Researcher: The target is the Bacteroidota transcription antitermination factor NusG: MTTHEGENKSWYAIYVKSRCEKKAWQKLTDKGIECYLPLHEKVRQWSDRKKKVTIPLLPGYLFVHIHPHEMNCTLQTDHVLCFITTAGKASVIRDEEIQTLKRILAPEELTIGLSAEAVAPGQQVEVIAGPLRGMQGELIQLKGKKVVGVHIRQIPYTITVDIPLAHLIVIPNQ

The starting minibinder is: GEEDEEEEAAIRAQMGRIAEHLLEVLEDDGEDDEDERLEKEGALEVFIQMRELFEEFMPEYAELFERHLEEFLASQ

In silico complex, binder last:
């Protein structure tokens, strides 16, 4: 159904069955639902050889860009369990958070990690050099090293990116 | 009313599918590695978001997931 004047698609996070993220993505896409599954490459040792694999960055999480009237169709899709909510309502993810994810994952040479640990708020920084120039995040201490953390509200993970300190400037926290 | 009973039955069915998956993740006795820990934390966050619904509609699962949450936090 086309939207009425003023109605727009929004990004939402959904939780899907573990190890079914790609299957859920395919099913949603087949229904014409715009969705984004953040993927990254890892090199795995398999017996006596190495193999590149492409796996979900955020286990169990997928993003959909939908009108509110598409929520039931999304929820009824195979492997989809629920929307991520705040105060009982599906939480809208900001467009810029999705774009930041896409930028982080585009270059293959970046060292990207995931942390589930609660991290004390750090200094806000902006990247002034390199492929992520203009990106903002937090400079955080994780296991003895400083990394740039990017957080999407309502998602329990912090995405970490190794960026040389010389490529960062501190910006005001407000 | 009949509408209330149908709505409650739909909620219980959805809650059941979620609970079944959360249990699979939380009771998987795989290797104790970072990927497993991240999957469990994601599952427990979903439980936390839905704690009151589980307490209302499926209290036995609420007790079970609370124990898993306690064990997870103690292991940190």
């Amino acid at each position: 159904m086309t939207t009425h004047e003023g109605e727009n698609k929004s990004w939402y996070a959904i939780y899907v069955k573990s190890r079914c993220e790609k299957k859920a993505w395919q099913k949603l896409t087949d229904k014409g639902i715009e969705c984004y599954l953040p993927l990254h490459e890892k090199v795995r040792q398999w017996s006596d050889r190495k193999k590149k694999v492409t796996i979900p960055l955020l286990p169990g999480y997928l993003f959909v860009h939908i009108h509110p009237h598409e929520m039931n169709c999304t929820l009824q899709t195979d492997h989809v369990l629920c929307f991520i909510t705040t105060a009982g309502k599906a939480s809208v993810i900001r467009d810029e958070e999705i774009q930041t994810l896409k930028r982080i994952l585009a270059p293959e040479e970046l060292t990207i990690g995931l942390s589930a640990e609660a991290v004390a708020p750090g200094q806000q920084v902006e990247v002034i050099a390199g492929p992520l120039r203009g990106m903002q995040g937090e400079l955080i201490q994780l296991k003895g090293k400083k990394v740039v953390g990017v957080h999407i509200r309502q998602i329990p993970y912090t995405i970490t990116v190794d960026i040389p300190l010389a490529h960062l400037i501190v910006i005001p926290n407000q | 009313g009949e509408e209330d009973e149908e709505e409650e039955a739909a909620i219980r069915a959805q809650m059941g599918r979620i609970a079944e998956h959360l249990l699979e993740v939380l009771e998987d006795d795989g290797e104790d590695d970072e990927d497993e820990r991240l999957e469990k934390e994601g599952a427990l966050e979903v439980f936390i978001q839905m704690r009151e619904l589980f307490e209302e509609f499926m209290p036995e699962y609420a007790e079970l997931f609370e124990r898993h949450l306690e064990e997870f936090l103690a292991s940190q």

Modeller: All structures and binding outcomes here are predictions, with no experimental measurements behind them.

Researcher: With the starting design as our template, is Q49D likely to make the binder stickier?

Modeller: No, likely less sticky. Q49, on the binder's second helix, hydrogen-bonds to the backbone of target T85, and the mutant has no reliable docked position. Aspartate is shorter, negatively charged and lacks glutamine's hydrogen-bond donor, so it probably cannot replace that link.

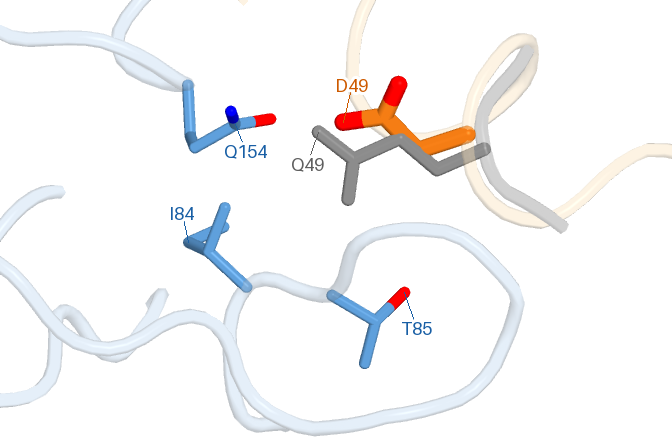
Q49D overlaid on the template's pose near target I84, T85 and Q154, with the old side chain gray, the new one orange and target residues blue. Here and below, any dashes link polar atoms that lie close in one sampled model; only those that persist from model to model count as bonds in the text.

Researcher: Does L38G reduce the binder's hold?

Modeller: Yes, the predicted hold is reduced. L38, on the second helix, rests against target L114, A116 and Y157, and its backbone hydrogen-bonds to Y157. The mutant's placement is uncertain. Glycine removes the hydrophobic side chain and may also loosen the helix.

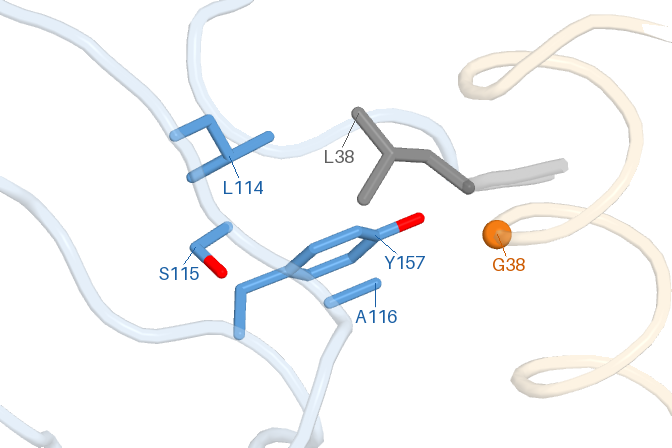
L38G beside target L114, A116 and Y157.

Researcher: Is the mutant with L23A, E41L, V46P and Q49P an improvement over the template?

Modeller: No, it's a predicted step backward, with no dependable binding arrangement. Binder L23 has no consistent contact, but E41 meets target A116, V46 meets Y15 and Q49 bonds to T85. Prolines interrupt helical hydrogen bonding, so they are plausible culprits, though no substitution is isolated.

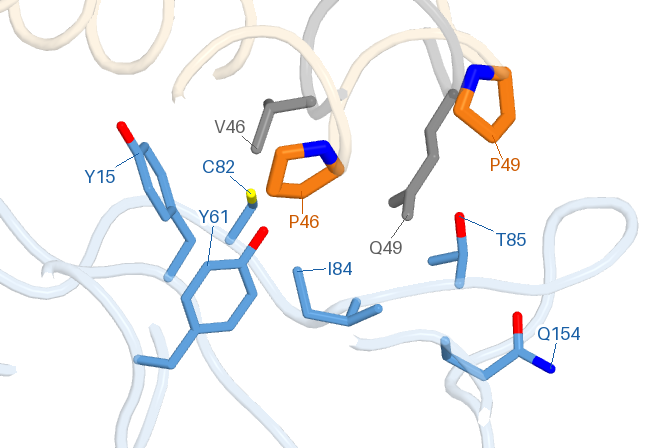
V46P and Q49P overlaid on the template's pose near target Y15, C82 and T85.

Researcher: Is binding enhanced by L22Y?

Modeller: No, predicted binding is diminished. L22, on the first helix, lies against the ring of target Y15. The mutant cannot be placed with confidence, perhaps because tyrosine is too bulky and polar for the space leucine fills.

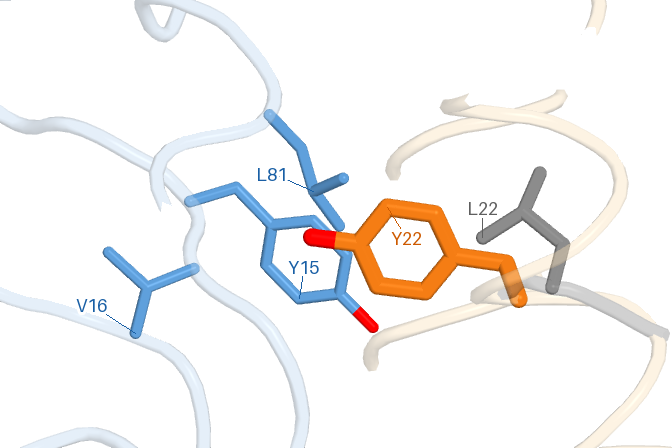
L22Y overlaid on the template's pose near target Y15, V16 and L81.

Researcher: Is combining L22Y, V25I, L38I and Q49M bad news for binding?

Modeller: Yes, it's predicted to be bad news, and the docking is unresolved. Binder V25 only grazes target S18, but the other substitutions alter the residues facing Y15, the L114 patch and T85. L22Y already hurts alone, so this says little about its companions.

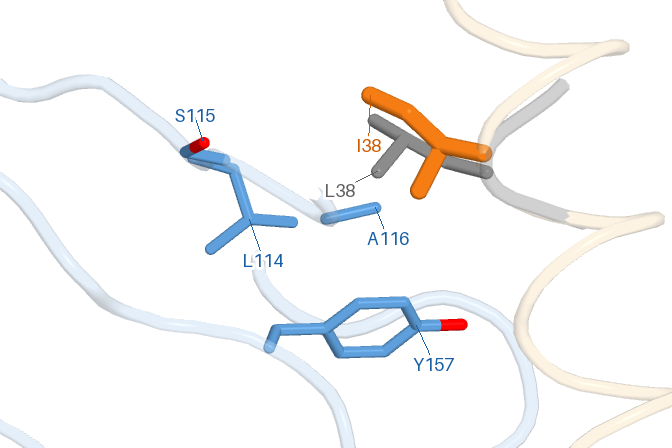
L38I overlaid on the template's pose near target L114, A116 and Y157.

Researcher: Are I18L, D35S, E41R and A43Q a favourable set?

Modeller: No, unfavourable in the prediction, with no trustworthy pose. In the template, I18 on the first helix leans on target L81 and E41 on A116, while D35 and A43 only brush target K42 and Y15. Shape and charge change together, leaving the cause open.

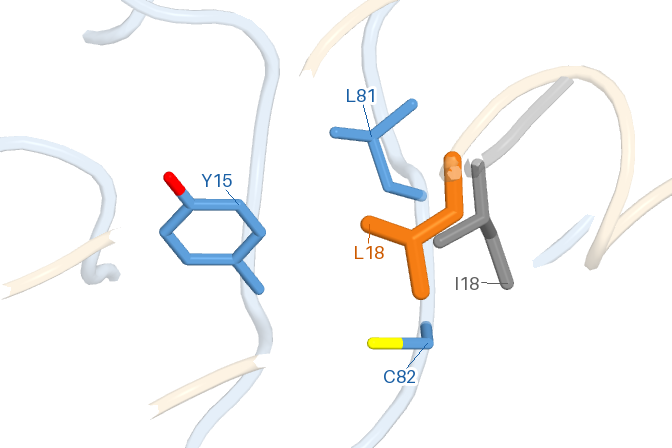
I18L beside target Y15, L81 and C82.

Researcher: Is V46I likely to make the binder stickier?

Modeller: Yes, likely stickier. Valine at this second-helix position contacts target Y15; isoleucine keeps that contact and also reaches C82. Its extra carbon probably fills a small hydrophobic gap while preserving valine's branched shape. This mutant becomes the template.

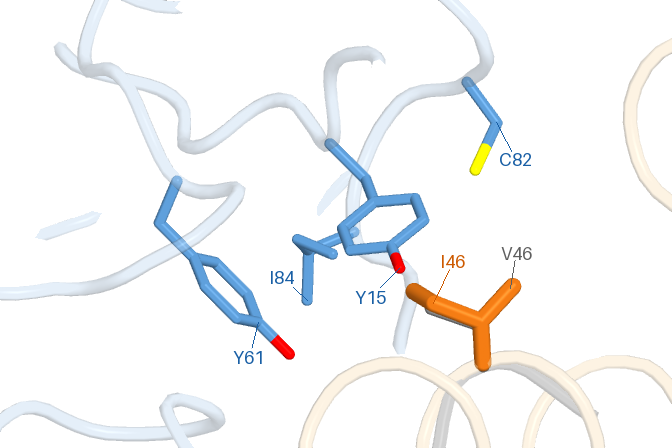
V46I beside target Y15, Y61, C82 and I84.

Researcher: Does Q49V reduce the hold?

Modeller: Yes, the predicted hold is greatly reduced. In this template, Q49 hydrogen-bonds to the backbone of target F83 and T85, bonds to T85's side chain, and lies against I84 and T85. The mutant finds no convincing position. Valine has neither the reach nor the polar tip that this site appears to need.

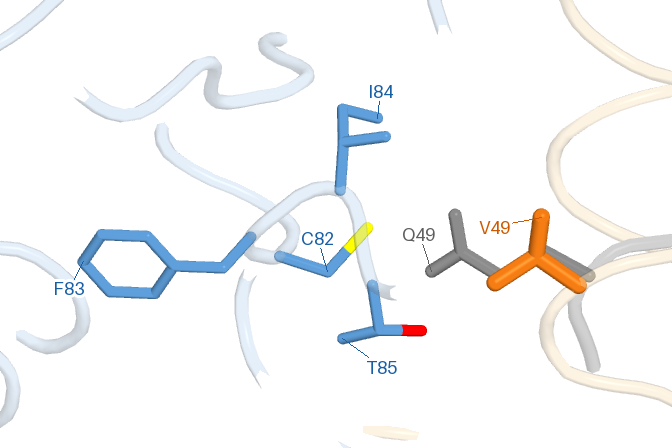
Q49V beside target F83, I84 and T85.

Researcher: Is the mutant with I18L, V25F, E39D and G42A an improvement?

Modeller: No, it's a large predicted step backward, and its pose is unreliable. In the template, I18 contacts target L81 and C82, E39 forms a salt bridge with R19, and V25 skims S18. Binder G42 sits close to target Y15, Y61, P156 and Y157, where even a methyl group might crowd the interface, but the effects cannot be separated.

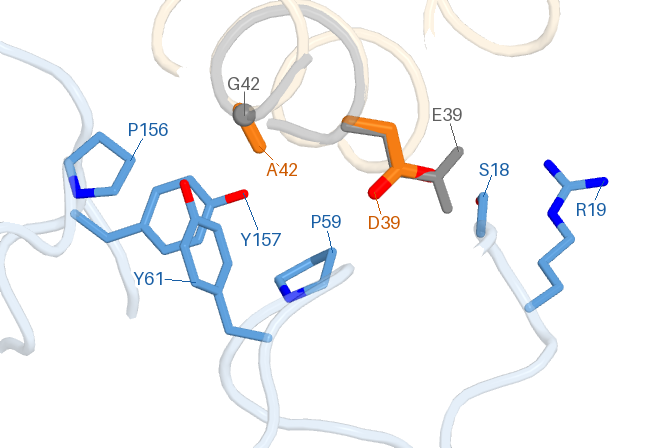
E39D and G42A overlaid on the template's pose near target R19, Y61, P156 and Y157.

Researcher: Is binding enhanced by E45H?

Modeller: Yes, predicted binding is greatly enhanced. Glutamate at this second-helix position rests against target P156. Histidine keeps that contact and adds a hydrogen bond to the backbone of Q154. A flat ring that can donate a hydrogen bond plausibly suits this loop better than a carboxylate. This mutant is the new template.

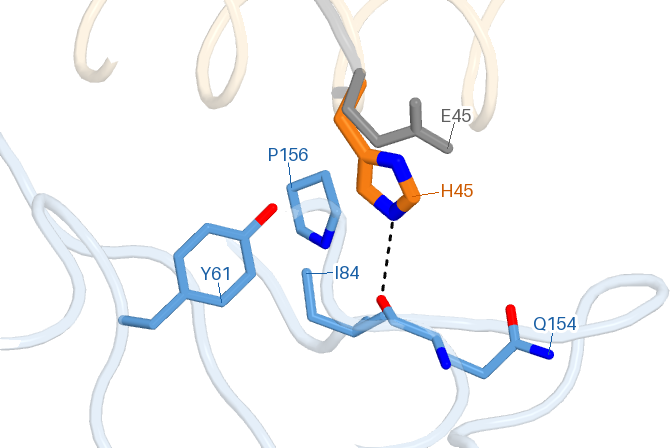
E45H beside target Y61, Q154 and P156.

Researcher: Is E55R bad news for binding?

Modeller: No, it's predicted to be neither good nor bad. Neither side chain at this second-helix position makes lasting contact with the target, which probably explains why reversing the charge matters little. Binder H45 loses its bond to target Q154 without an evident cost. The template stays.

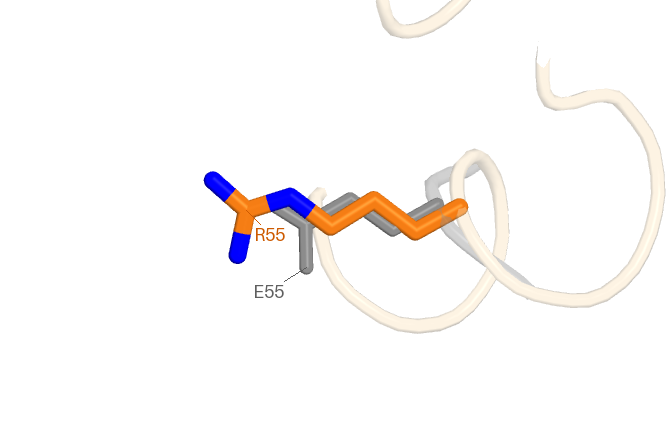
E55R, with no target residue close enough to be drawn.

Researcher: Is V25Q a favourable change?

Modeller: No, it's predicted to be unfavourable. Valine, on the first helix, only grazes target S18. Glutamine brushes both Y15 and S18 but gains no hydrogen bond. These faint contacts do not explain the decline.

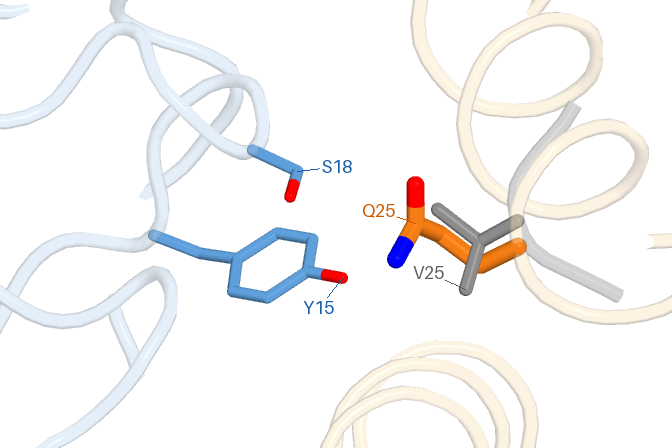
V25Q beside target Y15 and S18.

Researcher: Are Q14I, L38F, E41R and A43V together likely to make the binder stickier?

Modeller: No, likely much less sticky. On the first helix, I14 cannot make Q14's hydrogen bond to the backbone of target L81. F38 keeps target L114 and Y157 but loses A116 and the backbone bond to Y157. R41 keeps A116 but loses P156, while V43 gains closer contact with Y15.

Elsewhere, binder H21, H45 and Q49 lose hydrogen bonds to target Y15, Q154 and T85, respectively. That suggests a disturbed fit across the interface, with no single substitution to blame.

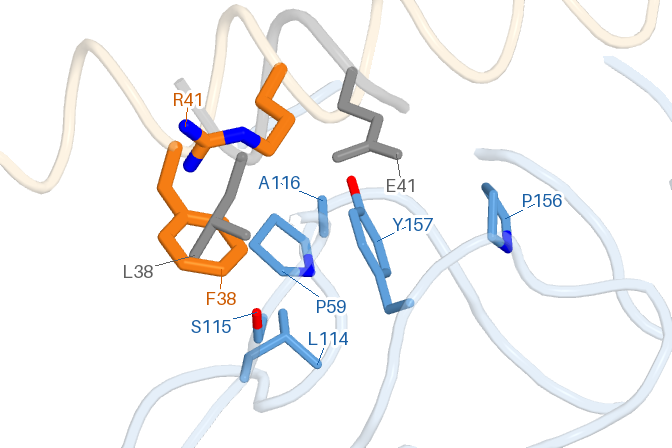
L38F and E41R beside target L114, A116, P156 and Y157.

Researcher: Does D35E reduce the hold?

Modeller: No, the predicted hold is about the same. D35, on the second helix, forms salt bridges with target K42 and R44, and the longer glutamate keeps only the one to R44. The bridge to K42 seems dispensable. The template is unchanged.

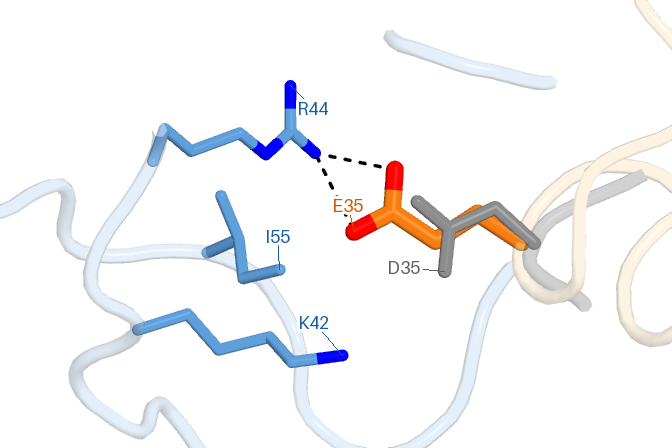
D35E beside target K42, R44 and I55.

Researcher: Is the mutant with I11A, A43V, H45S and Q49D an improvement?

Modeller: No, it's a major predicted step backward, with no credible docking. Binder I11 has no regular contact and A43 merely skims target Y15. However, serine removes the H45 ring that meets target Q154 and P156, and aspartate removes the Q49 amide that bonds to F83 and T85. Both are plausible causes, and Q49D already hurts alone in the starting design.

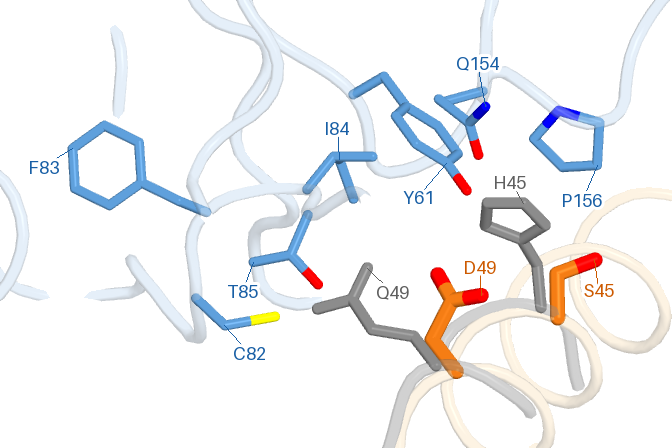
Q49D and H45S beside target F83, T85, Q154 and P156.

Researcher: Is binding enhanced by H21F, E39D, I46V and Q49F together?

Modeller: No, predicted binding is sharply diminished, and the placement is uncertain. H21, on the first helix, nestles among target Y15, K17, S18 and L81, hydrogen-bonding to Y15 and the S18 backbone. Phenylalanine cannot supply those bonds, or those of Q49. I46V undoes an earlier gain, and E39D shortens a side chain linked to target S18 and R19. Any of these could contribute.

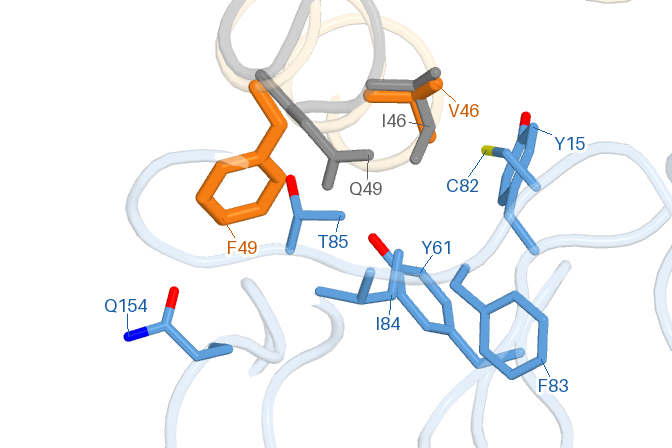
Q49F and I46V overlaid on the template's pose near target Y15, C82, F83 and T85.

Researcher: Is I18M bad news for binding?

Modeller: Yes, the prediction is bad news. Methionine contacts target L81 and C82 just as isoleucine does, but binder H21 and H45 lose their bonds to the backbone of target S18 and Q154, and E41 loses contact with P156. The stiffer, branched isoleucine may seat the helices better.

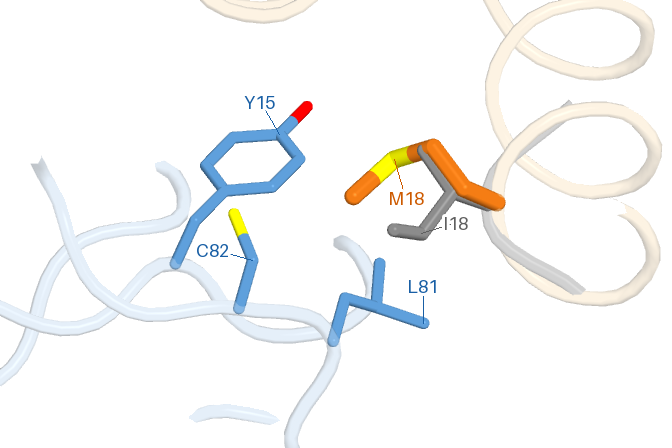
I18M beside target Y15, L81 and C82.

Researcher: Are I11R, E39L, E41Q and E55R a favourable set?

Modeller: Yes, favourable in the prediction. Q41 keeps glutamate's contact with target A116 and now hydrogen-bonds to the backbone of P156, which its amide can do as a donor. L39 gives up the hydrogen bond to target S18 and the salt bridge to R19, only brushing S18 and P59. Binder H21 also loses its bond to target Y15, while R11 and R55, like their predecessors, make no persistent contact.

The new Q41 bond is a plausible source of the gain, but only E55R has a result on its own, and that is neutral. The whole set is carried forward.

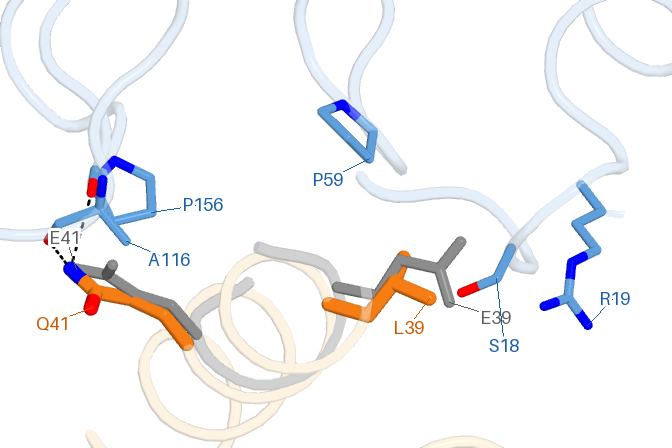
E41Q and E39L beside target S18, R19, A116 and P156.

Researcher: Which design is best overall?

Modeller: That last mutant, which carries I11R, E39L, E41Q, E45H, V46I and E55R. It has a confidently modelled interface and is predicted to bind far better than the start.

Its sequence is: GEEDEEEEAARRAQMGRIAEHLLEVLEDDGEDDEDERLLKQGALHIFIQMRELFREFMPEYAELFERHLEEFLASQ

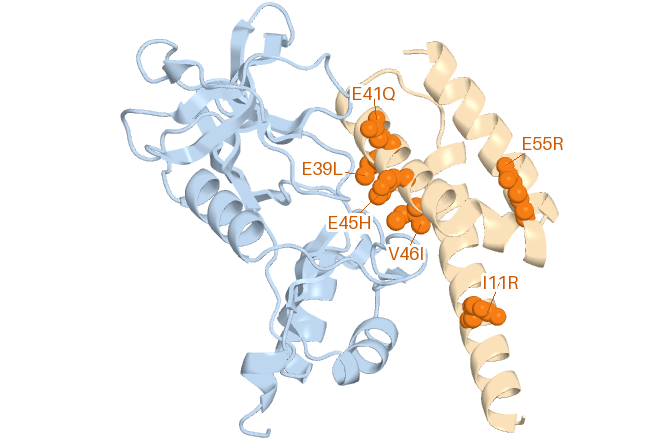
The final complex, with the target pale blue, the binder pale orange and side chains that differ from the start as orange spheres.

Researcher: What does this target want from a binder?

Modeller: The predictions favour closely fitted aliphatic side chains on both helices. Binder I18 covers target L81 and C82, L22 meets Y15, I46 spans Y15 and C82, and L38 covers L114, A116 and Y157. Isoleucine beats valine at 46, but methionine at 18, tyrosine at 22 and glycine at 38 each lower predicted binding.

Around that core, they favour polar side chains able to donate hydrogen bonds, often to the target's backbone. Binder Q14 bonds to target L81, Q41 to P156, and Q49 to F83 and T85, while H21 bonds to S18 and lies against Y15, K17 and L81. Histidine at 45 gives the largest predicted gain from a single substitution. In the final design it rests on target P156 and bonds to Y61, so its earlier bond to Q154 appears optional.

The clearest thing to avoid is replacing Q49, since every mutant that does so fares worse. Glutamine at 25 is also disfavoured, and helix prolines or extra bulk at binder position 42 deserve caution, although those appear only in combinations. Binder position 55 tolerates a charge reversal, and the salt bridges to target K42 and R19 seem expendable. The predictions favour preserving the hydrophobic fit and the well-placed hydrogen bonds ahead of those charge pairs.